Student: The target is a DUF35 domain-containing protein from Pseudomonadota, and the starting binder is a nanobody. Residues are counted straight along each chain, not by an antibody scheme.
Target sequence: MSNDQAPKDYRESLIHLEYQYTAGSATTTFLNQVKEGRLVGQACPKCQAVYVPPRGSCPRDGIATTIEVPLTDKGCIESFTVVHIPIPGNPIVPPYVCAMVRLDKANISFLHLIQGVEIDNIRIGMRIQAVWKPKEEWTHSLENIKWFAPIDEPDIDVSTLRFQAS
Starting nanobody: QVQLQESGGGLVQPGGSLRLSCAASGSTSSIDVMGWYRQVPGKERELVATIASSGKAGFADSARGRFTISRGNAKNTVYLQMNNLKPEDTAVYYCWSLEAYGLAEDTWGQGTQVTVSS

This is the structural model for those sequences.
Amino acid sequence: MSNDQAPKDYRESLIHLEYQYTAGSATTTFLNQVKEGRLVGQACPKCQAVYVPPRGSCPRDGIATTIEVPLTDKGCIESFTVVHIPIPGNPIVPPYVCAMVRLDKANISFLHLIQGVEIDNIRIGMRIQAVWKPKEEWTHSLENIKWFAPIDEPDIDVSTLRFQAS
Amino acid sequence: QVQLQESGGGLVQPGGSLRLSCAASGSTSSIDVMGWYRQVPGKERELVATIASSGKAGFADSARGRFTISRGNAKNTVYLQMNNLKPEDTAVYYCWSLEAYGLAEDTWGQGTQVTVSS
């Protein structure tokens, strides 16, 4: 409902709507699982790359990602940045850390907050796990995870992760 | 702690069938998903099939139509029925479980060898 604007070109509208529907369906499926406290990636049946959040297709092979892969909520920091400027709507007061989080078994990363560690001690490859909101607050959003926090596991070498072109 | 024990692997001719079993023990009440992965030497483990506590099953494309997965006794045992086996199904098969409720932990079995050859 919120995006009801009709495209100006009917032919382009049909193509655009078809692509948006495909991506929206994969996103909806993923977020339905996040509401239940689950992180479910989608894998390409050809190359077996696991996408989380999924997009509905494999960009490497150009085919649908048809295999649901339930994942843990552990991973590592692949990269990070320190945020110094307030972002409207975000209750976290700068400075704080956003990271590209690579979940275990996943072949792509997504952005999320890091807490529970001094900024000067954050490291690429640091092992982390999700800290979830209380279950009664869960919605169809990755904000069900408050942030990722360090766990007592050795750092990993991120250059060994799949998709990392050497 | 959850512990997983596989059984049922072995040698079979192409076109044959095998049934793998996996029994979970320990703190099993939190298990949400059970399933099977397989690994060919030199490759990463790949998903074969999963089954949720609801009974919903999922399959890799290579398994769909040939394999079935079922869950016995509440949620403590999972079975993989493998039919019409092919040489490319040769691998070590690992049982796998995933706990529910926002702090998802997984557990792996030790693996059972399946060899499909004439």

Tutor: Everything we say here is computed: a model predicts the structures, and its interface score, not a lab assay, decides whether a change counts as better or worse.

Student: Start with E105 in the binder's CDR3, which forms a salt bridge with the target's K74. What happens to predicted binding if we go with E105W?

Tutor: It gets much weaker, by the prediction, so the starting design stays the baseline. The model no longer settles on a clear placement for the binder, so there are no new contacts to read. A likely reason is charge: tryptophan is large and aromatic but neutral, so it can't replace glutamate's attraction to a lysine.

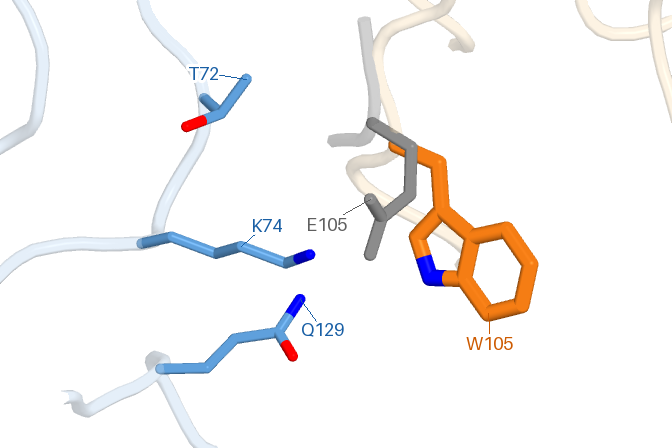
E105W in close-up, with the old side chain in gray, the new one in orange and target residues T72, K74 and Q129 in blue. Dashes in these pictures mark polar contacts in a single prediction; the description keeps to bonds found in a majority of the models.

Student: Next is F59, late in CDR2. It makes only slight contact with the target's I67. So if I introduce F59I, does predicted binding go down?

Tutor: Yes, it is predicted to drop, though not as severely as with E105W. The baseline is unchanged. The model gives no reliable pose for this variant either. Isoleucine is still greasy, but it is smaller and has no aromatic ring. With so little contact at this position to begin with, the interface doesn't really explain the loss.

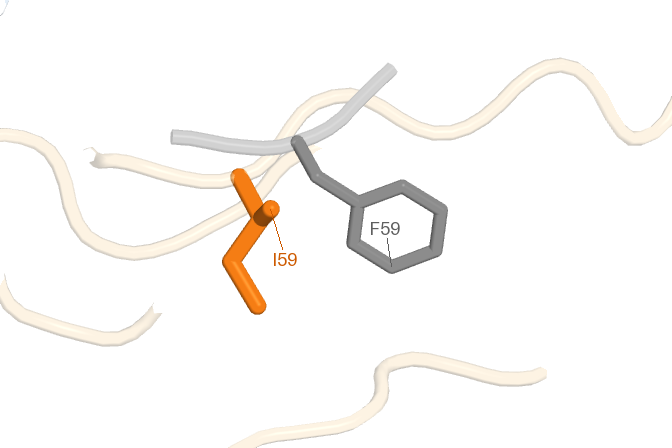
F59I in close-up, where no target residue is close enough to be drawn.

Student: G102 is in CDR3, lightly touching the target's D73 and W132. It has no side chain, so there's room to add one on paper. Is G102L something I'd regret ordering, binding-wise?

Tutor: Probably; predicted binding gets far worse, and the baseline stays put. The binder's position becomes uncertain in the model. My inference is that leucine's bulk is hard to fit where glycine sat close to the target.

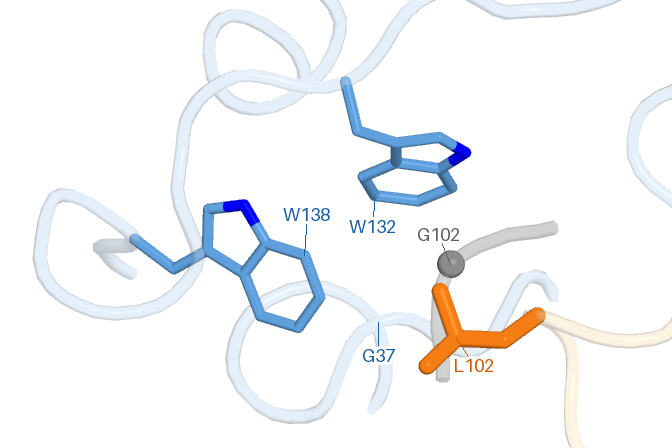
G102L in close-up, with target residues G37, W132 and W138.

Student: Over to CDR1. D32 forms a salt bridge with R38, in a loop of the target. Predict the consequence of D32V for target engagement.

Tutor: Probably much weaker engagement, so we keep the baseline. The model can't place this variant with confidence. Valine is uncharged and nonpolar, so it has nothing to pair with the arginine's positive charge, which is the likely cause.

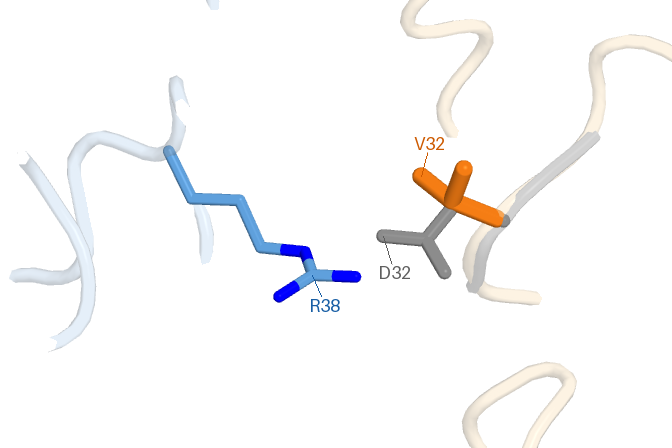
D32V laid onto the earlier design's pose, with target residue R38.

Student: Back to G102, still a glycine in the baseline and still just brushing D73 and W132. The target has tryptophans nearby, so an aromatic partner sounds plausible. After G102W, how well does this binder bind, according to the model?

Tutor: Probably far less well than before, and the baseline doesn't move. Again no dependable pose comes out. Tryptophan is even bulkier than leucine, so the same inference covers both: this spot seems to have little room for a side chain, and being aromatic doesn't rescue it.

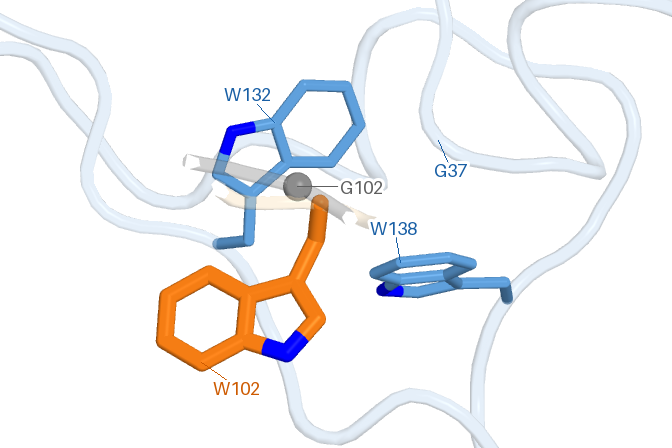
G102W in close-up, with target residues G37, W132 and W138.

Student: And E105 again, the partner of the target's K74. What happens to predicted binding if we go with E105P?

Tutor: It becomes much weaker in the prediction, and the baseline carries on unchanged. The binding pose is lost to uncertainty once more. Proline, like tryptophan, has no negative charge to offer K74. That shared lack is the simplest explanation for both results, though proline also stiffens the loop's backbone.

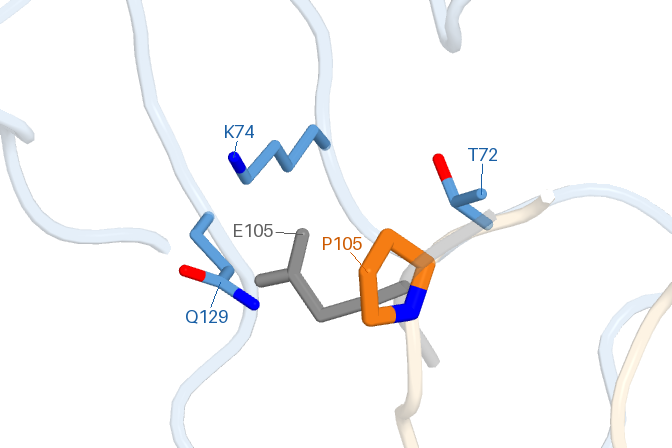
E105P in close-up, with target residues T72, K74 and Q129.

Student: K56 is in CDR2, and it only grazes the target's E68, which lies in a strand. So if I introduce K56R, does predicted binding go down?

Tutor: No, it is predicted to go up, and K56R joins the baseline. R56 now forms a salt bridge with E68, where K56 had only slight contact. Both side chains are positive, so the charge was already suitable; arginine's larger charged group probably reaches the glutamate better.

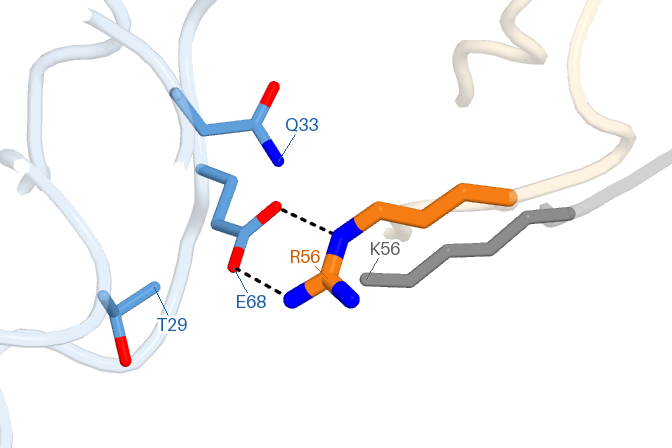
K56R in close-up, with target residues T29, Q33 and E68.

Student: With R56 in place, look at D106, near the end of CDR3. It rests against the target's T72, and in the starting design it also formed a salt bridge with K105. Is D106S something I'd regret ordering, binding-wise?

Tutor: Probably; predicted binding gets far worse, and the K56R design remains the baseline. No trustworthy pose is left to describe. Serine is small and polar but neutral, so the likely loss is the negative charge facing K105.

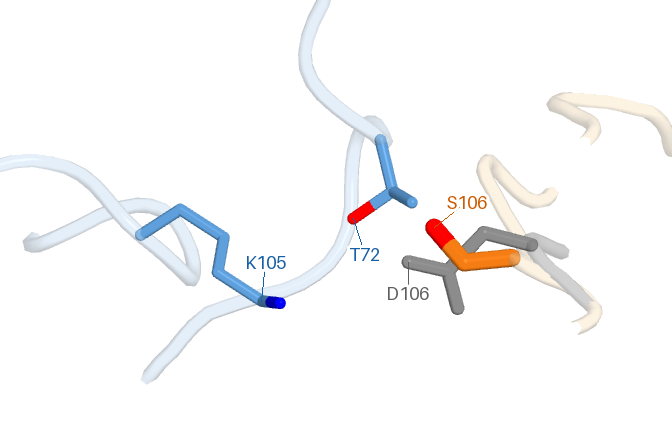
D106S laid onto the earlier design's pose, with target residues T72 and K105.

Student: D32 lost out as valine, but that removed polarity and charge together. Asparagine is close to aspartate in size and stays polar. With D32 still bridging to the target's R38, predict the consequence of D32N for target engagement.

Tutor: Probably much weaker engagement, so the baseline holds. The model again fails to commit to a pose. This is a more telling comparison than valine: size and polarity are nearly kept, and the negative charge is what goes. That suggests the charge itself matters opposite R38.

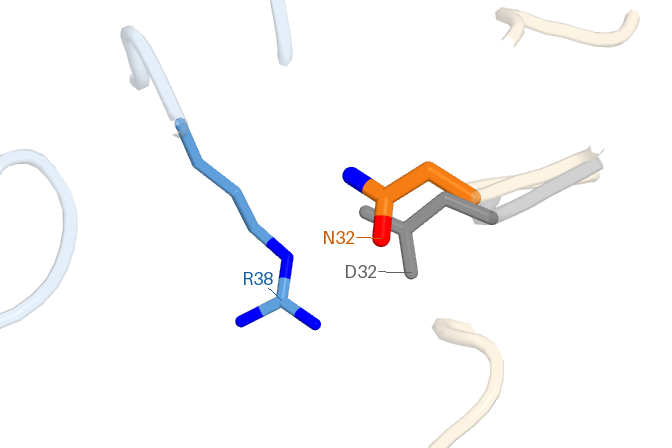
D32N laid onto the earlier design's pose, with target residue R38.

Student: Right beside it in CDR1 is V33, which sits against the target's P70. Threonine is similar in size but carries a hydroxyl. After V33T, how well does this binder bind, in the model's view?

Tutor: Probably better than before, so the baseline now carries K56R/V33T. Oddly, T33 has less contact with P70 than V33 did. The listed contacts therefore don't explain the gain, and I'd leave the cause open.

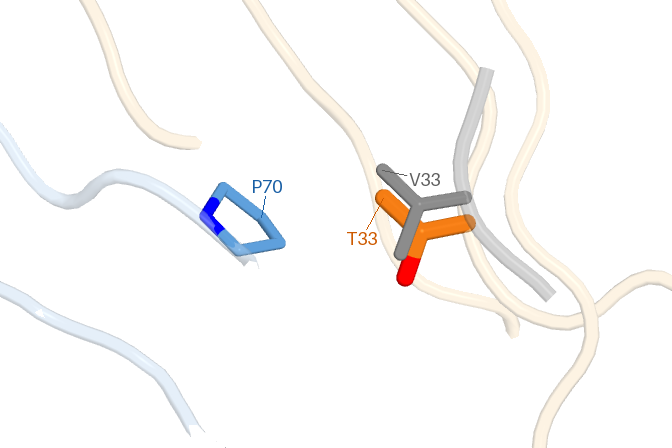
V33T in close-up, with target residue P70.

Student: Then try the reverse swap at T50, in CDR2, which also rests on the target's P70. What happens to predicted binding if we go with T50V?

Tutor: It gets much weaker in the prediction, and the baseline is kept. The variant has no clear pose. Valine is about threonine's size and would seem to suit a proline, so lost greasy contact is an unlikely cause. The hydroxyl is the obvious difference, but the contacts don't show what it does.

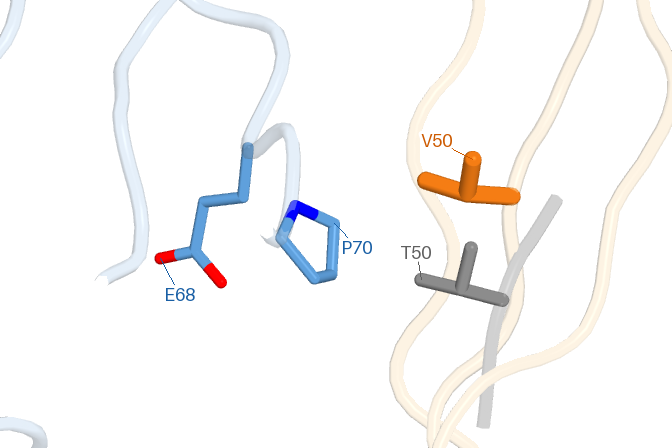
T50V in close-up, with target residues E68 and P70.

Student: Now that T33 is next door, D32 has a new neighbor, though it still pairs with the target's R38. So if I introduce D32N here, does predicted binding go down?

Tutor: Yes, it is predicted to drop sharply, just as it did before V33T was added. The baseline stays. Placement is uncertain again, and the same inference fits: asparagine lacks the charge that pairs with arginine. The new neighbor doesn't make up for it.

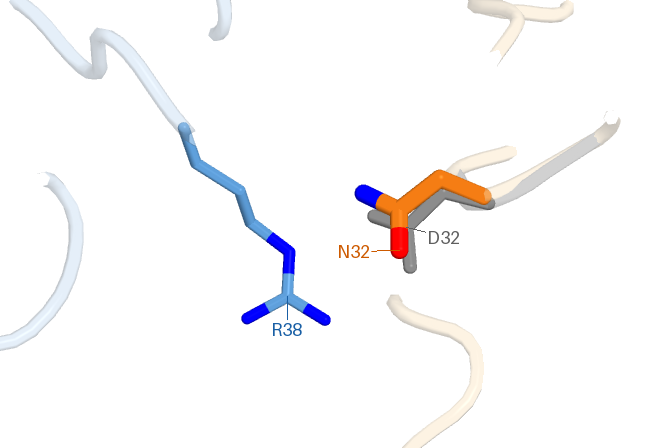
D32N on the K56R/V33T baseline, laid onto the earlier design's pose, with target residue R38.

Student: R56 now holds a salt bridge with the target's E68. Tyrosine is also large and polar. Is R56Y something I'd regret ordering, binding-wise?

Tutor: Probably; predicted binding gets far worse, and R56 stays in the baseline. The model finds no firm pose. Tyrosine has size and a hydroxyl but no positive charge, so the likely loss is the attraction to the glutamate.

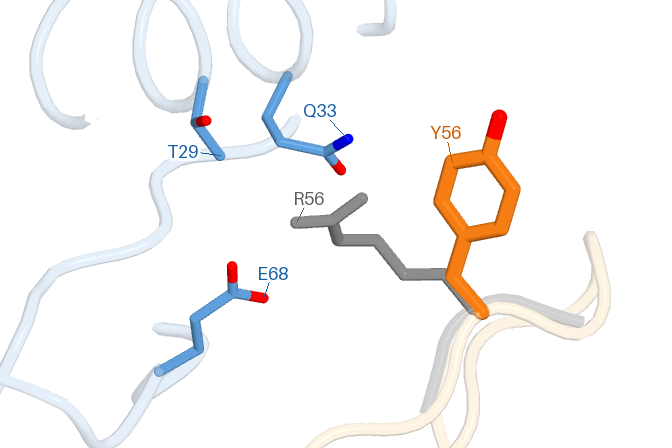
R56Y laid onto the earlier design's pose, with target residues T29, Q33 and E68.

Student: In CDR3, A104 nestles against T72 and D73 in a target loop. Predict the consequence of A104P for target engagement.

Tutor: Probably much weaker engagement, with no change to the baseline. The pose can't be pinned down. Proline is still small and nonpolar, but it restricts the backbone, and that may disturb a loop whose neighbors E105 and D106 both face lysines.

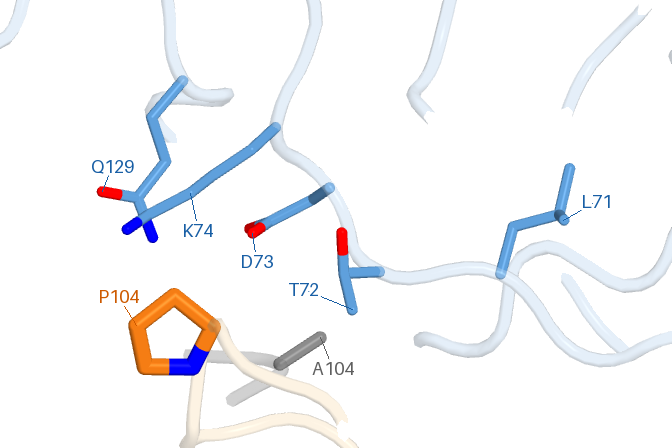
A104P in close-up, with target residues L71, T72, D73, K74 and Q129.

Student: D106 again: it touches the target's T72 and bridges to K105. Glutamate keeps the charge on a longer side chain. After D106E, how well does this binder bind, going by the prediction?

Tutor: Probably better than before, so D106E joins the baseline. E106 keeps both the contact with T72 and the salt bridge with K105. The kinds of contact are the same, so the extra length may simply suit the pairing better. Set beside the serine result, it fits a need for negative charge here.

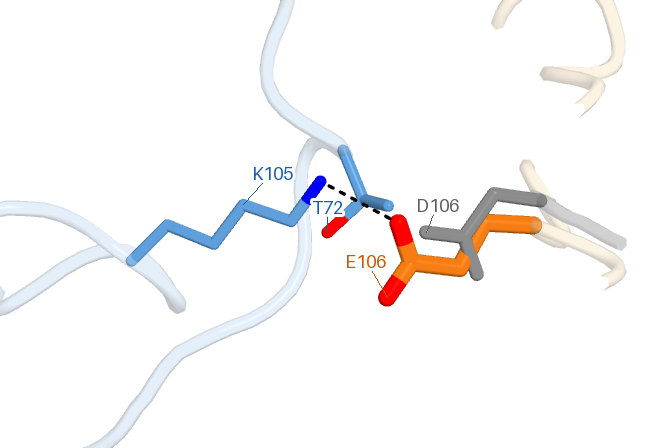
D106E in close-up, with target residues T72 and K105.

Student: So which design comes out on top overall?

Tutor: The one carrying K56R/V33T/D106E. It is predicted to be far better than the starting design, with a confident interface, and each change was predicted to help when it was added.
Final nanobody: QVQLQESGGGLVQPGGSLRLSCAASGSTSSIDTMGWYRQVPGKERELVATIASSGRAGFADSARGRFTISRGNAKNTVYLQMNNLKPEDTAVYYCWSLEAYGLAEETWGQGTQVTVSS

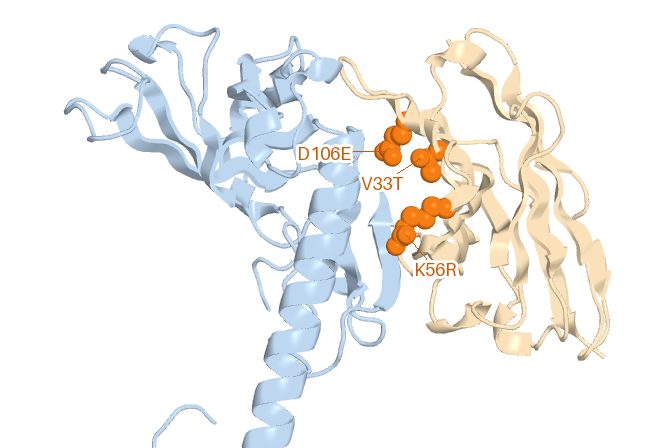
The whole final complex, with the target in pale blue, the binder in pale orange and the changed side chains as orange spheres.

Student: What does this target want from a binder, then?

Tutor: Mostly, the predictions favor matched charges around its edge. They favor aspartate at 32 facing R38, since neither valine nor asparagine holds up. They favor an acid at 105 facing K74, and one at 106 facing K105, where glutamate outdoes aspartate and serine fails. At 56 they favor arginine facing E68, over both lysine and tyrosine.

Student: And between those charges?

Tutor: A greasy patch. The binder's L47 sits on V69, W96 and L98 on P70, and Y101 against W132 and W138. None of those four was varied, so keeping them greasy or aromatic is a reading of the contacts, not a tested lesson. T50 also meets P70, and there the predictions favor threonine over valine. They favor threonine at 33 too, for reasons the contacts leave unclear.

Student: What should I avoid?

Tutor: Going by the predictions, avoid side chains as bulky as leucine or tryptophan at G102, proline at 104 or 105, and neutral replacements at the four charged positions. Keeping F59 is also favored over isoleucine, though its role is uncertain. Whether any of these designs truly binds is still unknown.